# Interface mutations in a minibinder against a bacterial ATPase

## The target surface

The binder covers a largely hydrophobic face of a bacterial ATPase, or of one domain of it. Strands supply most of this face, with aliphatic, methionine and aromatic side chains. Acidic and basic residues lie around it, and a short helix near the C-terminus adds a further edge. Every structure and every binding outcome described here is computed, not measured, and whether any of these designs binds in reality is unknown.

Target sequence: MKQTTWSDEGYTLHHYRDKDQDEVDIVVEDEHGALVGIEVKASATVHANDFKGMRKLLDTCGDDLKLGIVMYDGTKVVPFGDRLFAAPMSCLWV

Starting design, a 79-residue minibinder: PKYDVEVEELKDKNGNVKGHLLALYDKEEKKIEMVALIGFEGGKPFRVYMGPLTEEQYEKLKNLDFEEAVEEFKKIISQ

Modelled complex:
Amino acid sequence: MKQTTWSDEGYTLHHYRDKDQDEVDIVVEDEHGALVGIEVKASATVHANDFKGMRKLLDTCGDDLKLGIVMYDGTKVVPFGDRLFAAPMSCLWV
Amino acid sequence: PKYDVEVEELKDKNGNVKGHLLALYDKEEKKIEMVALIGFEGGKPFRVYMGPLTEEQYEKLKNLDFEEAVEEFKKIISQ
């Protein structure tokens, strides 16, 4: 598992990757240990496989993972489990 | 599912979308559980804020540009 950390305005950023190459691009940790996972996918479609890394993170961190989000080039918010969502990212091209 | 997410665009002063507000909504309690503000640069997240906000605070953020929303969010979570 590879983990990269830096601090910005009281937040710690991590990169999560397990041995099976499942990953979450950015995991943000606040001062209280609460986590938000963020992926960006340059595609108009999203599938359950896109959440493999998020689900592994959720299994590892439990209730500390407050929100797992995959930003994609679609038009709808799509649930992929409790606190796991795909959401449109209109600024994907900037 | 117990939760939904609402997504709102935040634009810079030039009208370009610079980030998003994401409100995690608890459908059973009919309340916002938390709000995240995610700023993007070159299609990648570069700045995140999160915390429990009231509906009134969330609504205020929705009416601000990106830079204003960042400053207001920081004020809310530092109280």

In the starting model, binder strands 1 to 4 cover the target face. V5 meets target F85, L22 meets I69, and V48 sits over V28 and I38. M50 spans Y11, V28 and V36, and its backbone hydrogen-bonds to Y11. On the second helix, K74 forms a salt bridge with target E9. Each variant below is compared with the working design, which changes only when a variant is predicted to bind better.

## V5L + H20N + V48I

Three strand positions change. V5 packs against target F85, H20 against M71 and M89, and V48 against V28 and I38. Benchmarked against the working design, the V5L + H20N + V48I variant is predicted to rank higher for binding, and all three mutations are carried forward. L5 now reaches L67, I69 and V77 as well as F85, and I48 adds I26. N20 makes only light contact with the target. The larger aliphatic side chains probably bury more of the hydrophobic face, though the three effects cannot be separated.

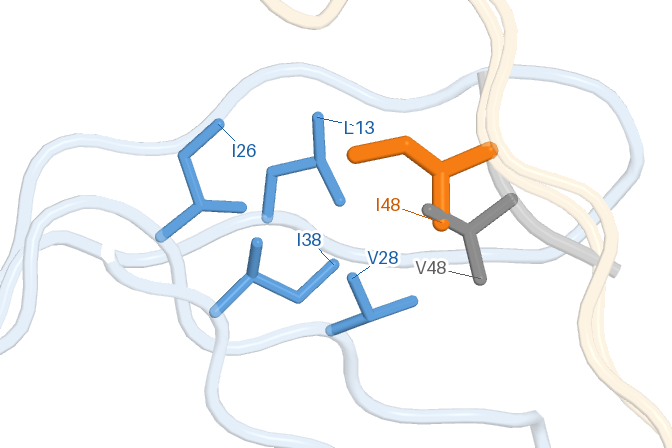
Close-up of V48I with target residues L13, I26, V28 and I38; the old side chain is gray, the new one orange and the target blue. The close-ups each come from a single predicted structure, whose polar contacts are dashed; the description keeps to bonds found in a majority of the models.

## L5V + M34P

This variant returns position 5 to valine and places proline on strand 3. L5 packs on target L67, I69, V77 and F85, while M34 covers V36 and K66. Here is the call for L5V + M34P: predicted binding is sharply down, and the working design stands. The model places neither new side chain reliably, so there are no contacts to interpret. Proline often disrupts strands, which may contribute, but the pair does not show which mutation matters more.

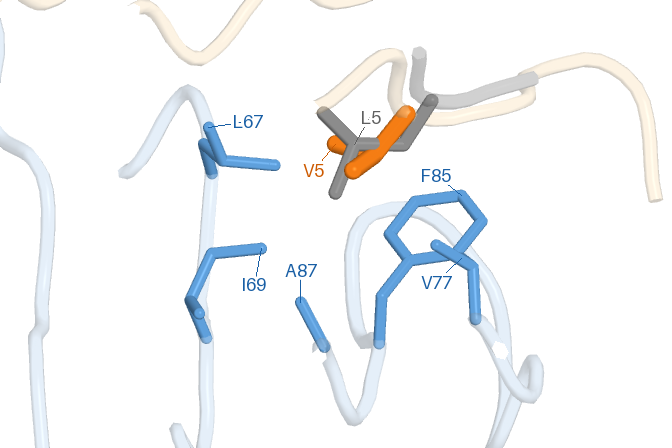
Close-up of L5V with target residues L67, I69, V77, F85 and A87.

## D4R + L22W + M50I

D4 lightly touches target F85, L22 packs on I69, and M50 covers Y11, V28, D30, A34, L35 and V36 while its backbone bonds to Y11. A quick pass on D4R + L22W + M50I suggests a large loss of predicted binding, so none of the three is kept. W22 actually gains M71 and A87, and R4 touches F85 much as D4 did. I50, however, keeps only A34 and V36, and the backbone bond to Y11 disappears. The shorter reach of isoleucine at position 50 is a plausible cause, though not an isolated one.

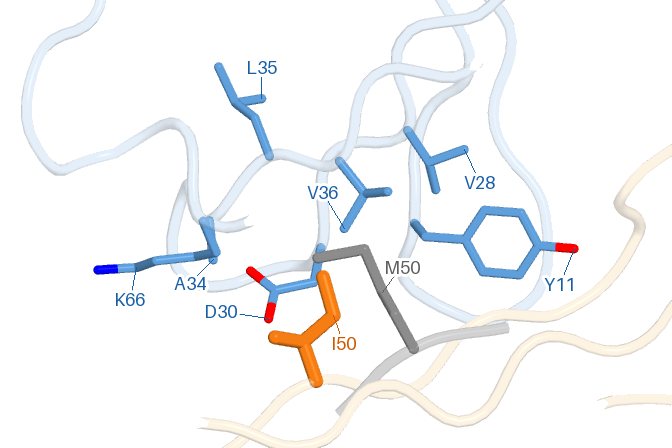
Close-up of M50I with target residues Y11, V28, D30, A34, L35, V36 and K66.

## Y3L + N20D

Y3 packs on target D82 and R83 at the rim, and N20 lies lightly against M71, P88 and M89. Affinity annotation for Y3L + N20D: a predicted decline from the working design, which is retained. D20 gains a hydrogen bond to target S90, but L3 keeps only R83, and the unchanged V17 loses C91. Leucine lacks tyrosine's aromatic ring and hydroxyl, which may weaken the rim contact. The new polar bond evidently does not make up the difference in the prediction.

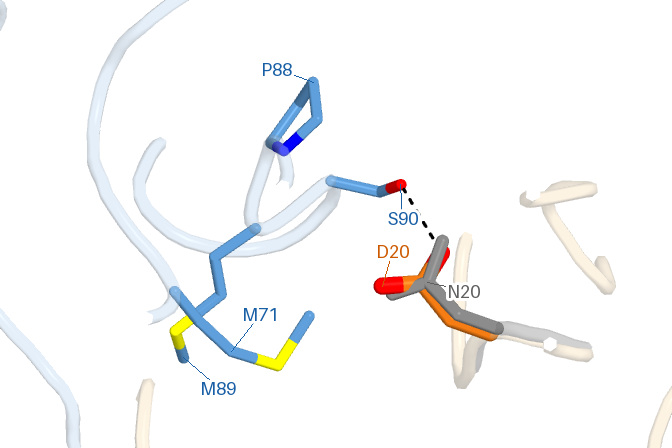
Close-up of N20D with target residues M71, P88, M89 and S90.

## F40A + E41K

On strand 3, F40 packs on target M89 and L92, while its neighbor E41 has no steady target contact. Benchmarked against the working design, the F40A + E41K variant is predicted to rank higher for binding, and both mutations are carried forward. A40 packs on C91 and L92, and the unchanged I38 picks up M71 and M89. Removing the bulky ring may give I38 room to settle there. K41 still touches nothing steadily, so its share is unclear.

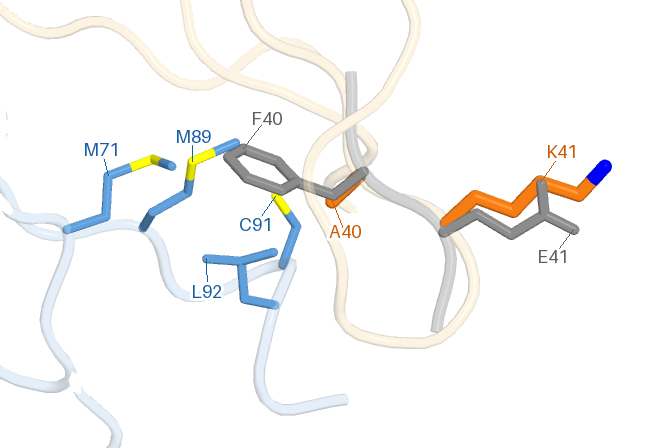
Close-up of F40A and E41K with target residues M71, M89, C91 and L92.

## L5V + M50A

L5 packs on target L67, V77 and F85. M50 covers a broad patch from Y11 and V28 to L35 and V36, and its backbone bonds to Y11. Here is the call for L5V + M50A: predicted binding is strongly down, and neither mutation is kept. V5 holds I69 and F85 but loses L67 and V77. A50 retains the backbone bond to Y11 and no side-chain packing at all. The loss of hydrophobic bulk at both positions likely matters, and the surviving backbone bond does not rescue the variant.

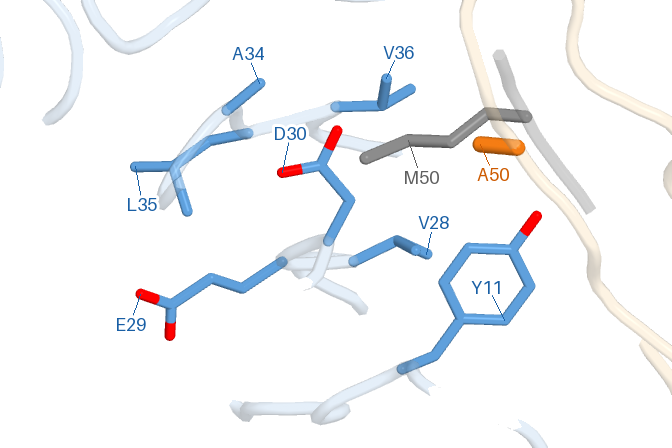
Close-up of M50A with target residues Y11, V28, E29, D30, A34, L35 and V36.

## K30D + P45I

K30 has no steady target contact. P45, at strand 4, packs on target I26, V40, M71 and L92. A quick pass on K30D + P45I suggests a gain in predicted binding, so both mutations enter the working design. I45 keeps only M71 from the earlier set, yet the nearby loop improves: the backbones of G42 and G43 now hydrogen-bond to those of target V94 and L92. These bonds may outweigh the lost packing. D30 remains away from the target, and the two mutations are not tested apart.

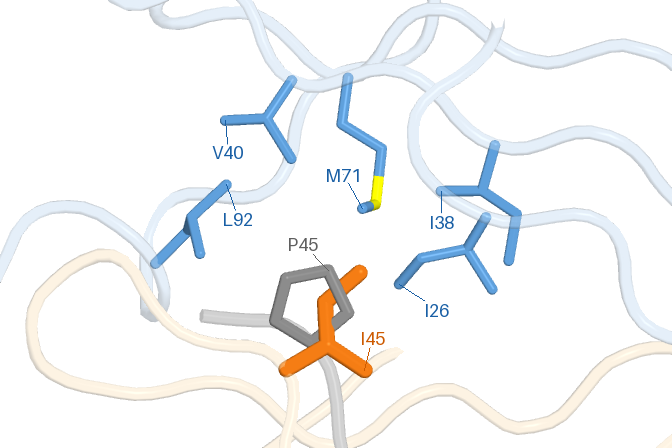
Close-up of P45I with target residues I26, I38, V40, M71 and L92.

## L5K + L24F

Both positions face the same hydrophobic region. L5 packs on target L67, V77 and F85, and L24 on L67, R83 and F85. Affinity annotation for L5K + L24F: a steep predicted decline from the working design, which stays in place. Neither new side chain can be placed with confidence, so the model offers no contacts to compare. A charged lysine is an unlikely match for a nonpolar pocket, but this variant alone cannot separate it from the added bulk at position 24.

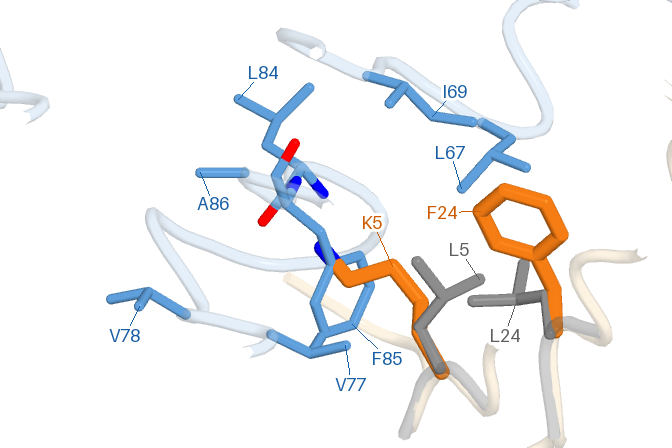
Close-up of L5K and L24F, laid onto the earlier design's pose, with target residues L67, I69, V77, V78, L84, F85 and A86.

## L5F + V17D + G42W

L5 packs on target L67, V77 and F85, V17 packs on C91, and the backbone of G42 bonds to the backbones of L92 and V94. Benchmarked against the working design, the L5F + V17D + G42W variant is predicted to rank far lower for binding, and it is set aside. F5 keeps its contacts and adds I69, while W42 still engages V94 but loses L92. D17 has no steady contact. Putting a charge where V17 met C91 is one plausible cost. N20 also gives up M89 and shifts its hydrogen bond from the backbone of P88 to that of S90.

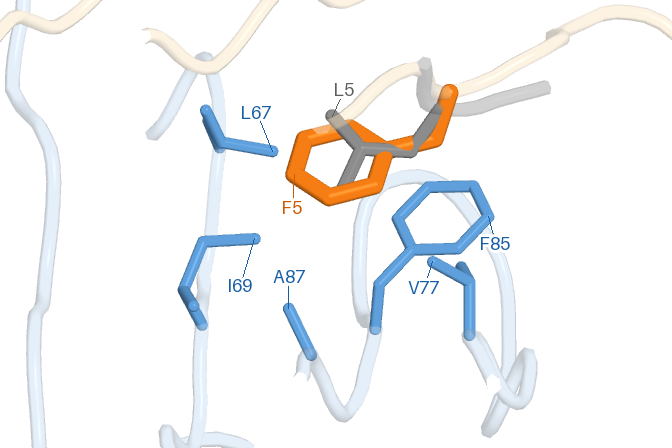
Close-up of L5F with target residues L67, I69, V77, F85 and A87.

## A40M + F73D

A40 packs on target M89 and L92, and F73, on helix 2, lightly touches Y11. Here is the call for A40M + F73D: predicted binding is far down, and the working design is unchanged. M40 trades M89 for C91, and D73 loses its touch on the target. Elsewhere, N20 loses both its hydrogen bond to the backbone of P88 and its packing on M89. The longer methionine may crowd this edge, but the contacts do not settle which mutation does the damage.

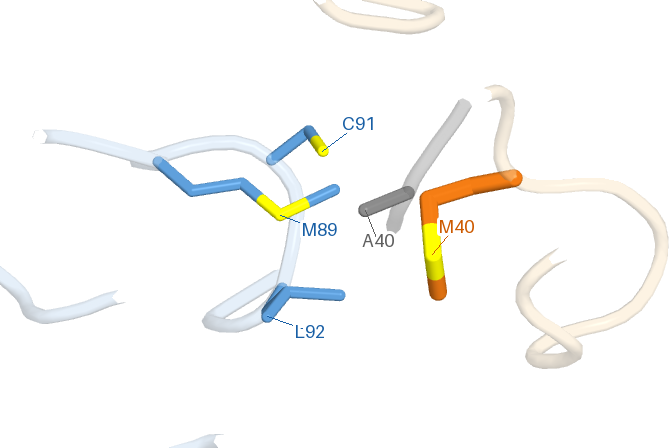
Close-up of A40M with target residues M89, C91 and L92.

## A40L + Y49K + M50R

A40 packs on target M89 and L92, Y49 on E9 and Y11, and M50 on the patch running from Y11 to V36. A quick pass on A40L + Y49K + M50R suggests a severe loss of predicted binding, so all three are dropped. The whole pose shifts. L40 keeps only M89, and K49 barely reaches Y11. R50 forms a salt bridge with target D30 but packs only on A34 and sits near the like-charged K66. Replacing a hydrophobic side chain with a charged one here probably costs more than the salt bridge returns.

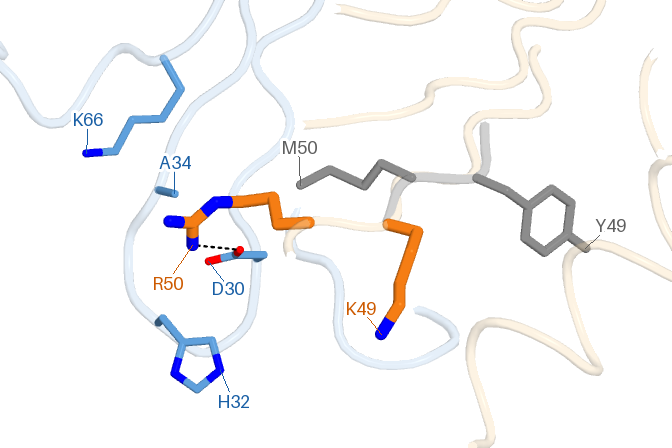
Close-up of M50R and Y49K, with the old binder laid onto the new pose, and target residues D30, H32, A34 and K66.

## K2L

K2 sits in the N-terminal loop and makes slight contact with target D82. Affinity annotation for K2L: no real predicted departure from the working design, which keeps its lysine. L2 packs on D82, and its backbone hydrogen-bonds to that residue, while I48 gains target W6. These additions do not register as better predicted binding, and the contacts do not explain why.

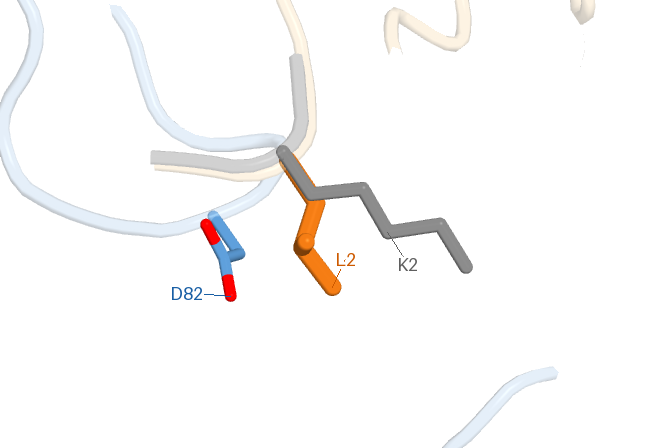
Close-up of K2L with target residue D82.

## V17I + N20D + M50L

V17 packs on target C91. N20 packs on M89, and its side chain bonds to the backbone of P88. M50 covers Y11, V28, D30, A34, L35 and V36. Benchmarked against the working design, the V17I + N20D + M50L variant is predicted to rank lower for binding, and it is not adopted. I17 still meets C91, but D20 loses the bond to P88. L50 keeps its backbone bond to Y11 yet drops D30, A34 and L35. Reduced reach at position 50 and a changed polar group at position 20 may both contribute.

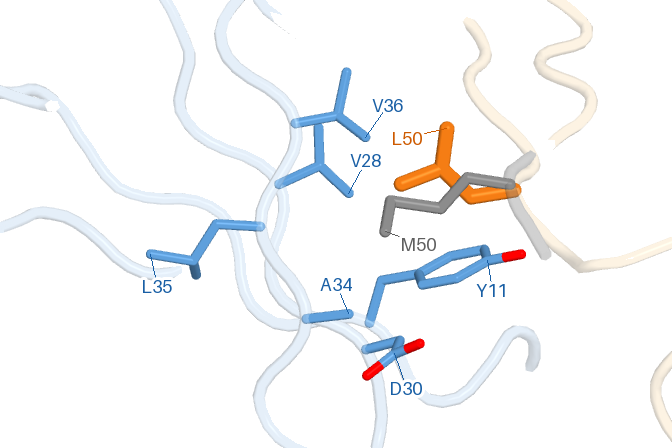
Close-up of M50L with target residues Y11, V28, D30, A34, L35 and V36.

## L22F

A single mutation on strand 2 replaces L22, which packs on target I69. Here is the call for L22F: predicted binding is up, and F22 joins the working design. The new side chain packs on I69, M71, A87 and M89. Because nothing else changes in sequence, the predicted gain belongs to this mutation. The larger aromatic side chain likely covers more of the hydrophobic surface.

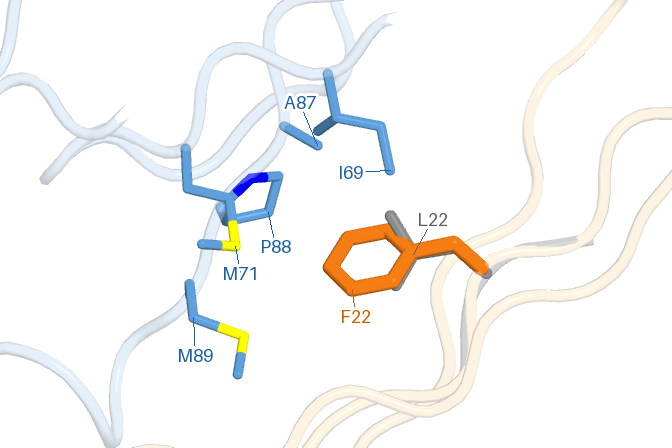
Close-up of L22F with target residues I69, M71, A87, P88 and M89.

## L5K

Position 5 is now changed on its own. L5 packs on target L67, V77 and F85. A quick pass on L5K suggests a large loss of predicted binding, and leucine stays. K5 hydrogen-bonds to the backbone of G81 and D82 and still packs on F85, but L67 and V77 are lost. A positive charge suits this nonpolar site poorly, and the new polar bonds apparently do not compensate.

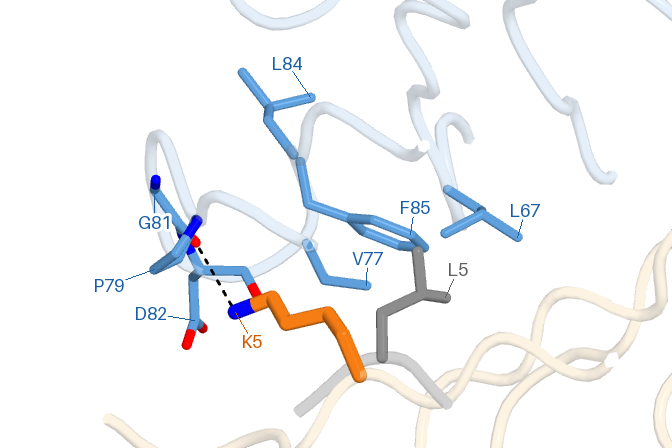
Close-up of L5K with target residues L67, V77, P79, G81, D82, L84 and F85.

## M50F

M50 packs on target Y11, V28, D30, A34 and V36, with its backbone bonded to Y11. Affinity annotation for M50F: about level with the working design in predicted binding, so methionine is retained. F50 preserves all of these contacts and adds L35. Around it, L24 loses L67 and I48 loses I26, while A40 gains M89 and I45 gains I38. Both side chains are large and hydrophobic, which may be why they score alike.

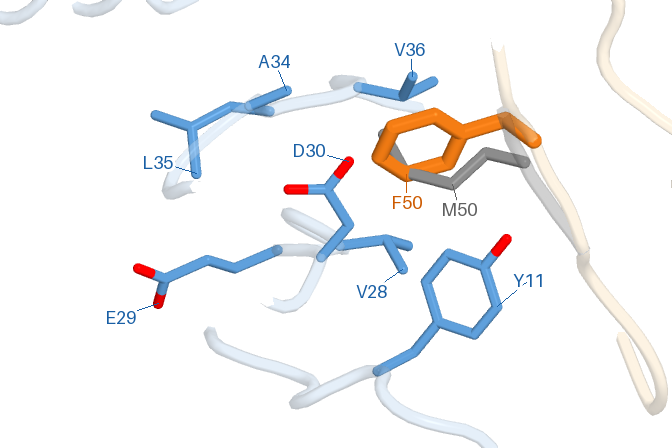
Close-up of M50F with target residues Y11, V28, E29, D30, A34, L35 and V36.

## K74L

K74, on helix 2, packs on target E9 at the edge of the interface. Benchmarked against the working design, the K74L variant is predicted to rank about equally for binding, and lysine stays. L74 packs on E9 as well. The positive charge seems to contribute little here, even opposite an acidic residue.

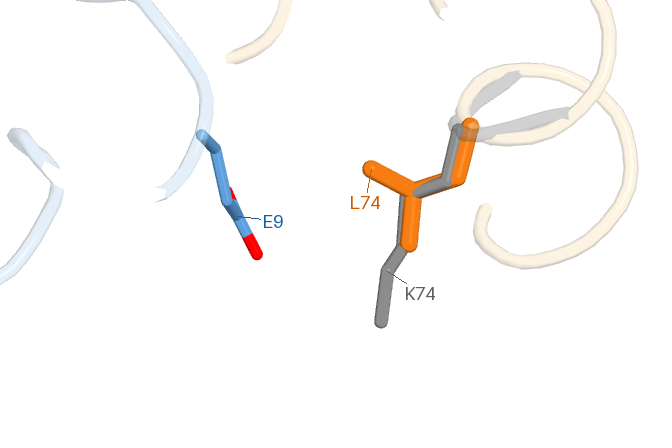
Close-up of K74L with target residue E9.

## K74F

The same lysine, still packed on target E9, is replaced by an aromatic residue. Here is the call for K74F: predicted binding is essentially flat, and the working design is unchanged. F74 keeps the contact with E9, and the neighboring Y49 gains a hydrogen bond to it. Neither the added ring nor the extra bond shifts the prediction, perhaps because this site is peripheral.

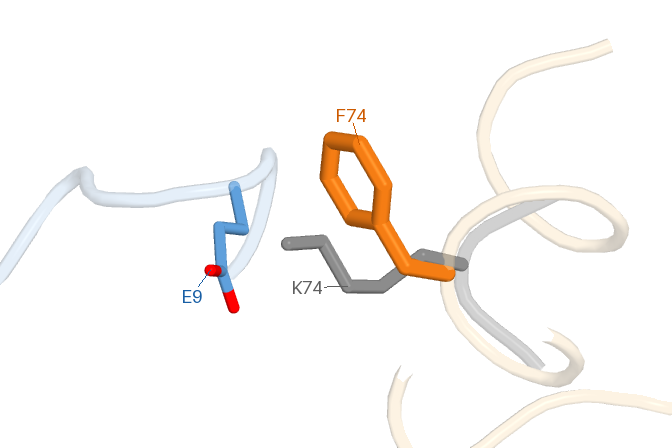
Close-up of K74F with target residue E9.

## V7A + I38L

V7 packs on target V77, and binder I38 packs on target I38, M71 and M89. A quick pass on V7A + I38L suggests weaker predicted binding, so neither mutation is kept. L38 holds the same three contacts, whereas A7 barely meets V77. Binder I48 also loses target I38, although A40 gains C91. The smaller side chain at position 7 is a reasonable suspect, but the pair leaves the question open.

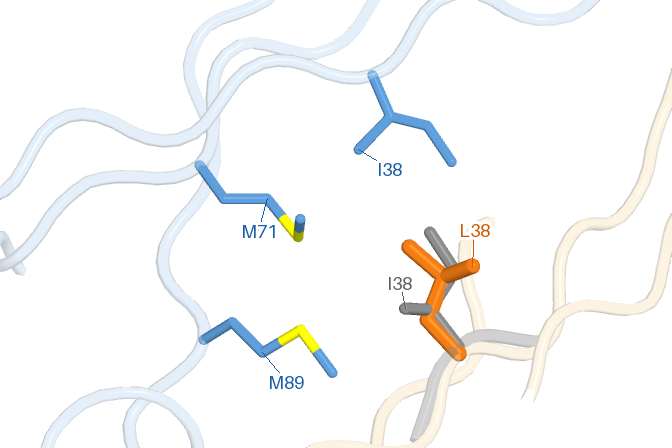
Close-up of I38L with target residues I38, M71 and M89.

## The final design

Final design: PKYDLEVEELKDKNGNVKGNLFALYDKEEDKIEMVALIGAKGGKIFRIYMGPLTEEQYEKLKNLDFEEAVEEFKKIISQ

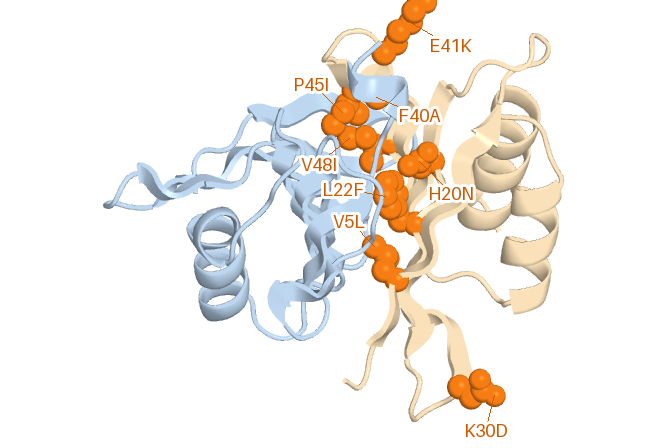
The whole final complex, with the target pale blue, the binder pale orange and the side chains that differ from the start shown as orange spheres.

The final design carries V5L, H20N, L22F, K30D, F40A, E41K, P45I and V48I. It is predicted to bind far better than the starting design, with a confidently modelled interface.

## What this target wants from a binder

The predictions favor a binder that meets the hydrophobic face with well-sized nonpolar side chains. Position 22 gives the clearest lesson: phenylalanine alone improves on leucine by spreading over target I69, M71, A87 and M89. Tryptophan there gains contacts too, but it appears only in a failing combination, so its own effect is unknown.

Position 5 favors leucine against target L67, V77 and F85. Lysine alone is strongly disfavored; valine and phenylalanine fail only alongside other mutations. Position 50 favors a large hydrophobic side chain over Y11, V28 and V36, with methionine and phenylalanine about equal. Alanine, isoleucine, leucine and arginine all appear in losing combinations, which points the same way without proving it. Isoleucine at position 48 and valine at position 7 also fit the nonpolar surface.

Near the target's C-terminal edge, the predictions favor a small residue at position 40 and glycines at 42 and 43, whose backbones pair with V94 and L92. Asparagine at position 20 can bond to the backbone of P88; aspartate there appears only in weaker variants. At the rim, Y3 covers D82 and R83, while positions 2 and 74 tolerate leucine, and 74 also phenylalanine, without a predicted change.

The main thing to avoid is charge within the hydrophobic face, shown directly by lysine at position 5 and suggested by arginine at position 50. Trimming side chains that cover this face also looks risky, and an added hydrogen bond or salt bridge is no assurance of a better prediction.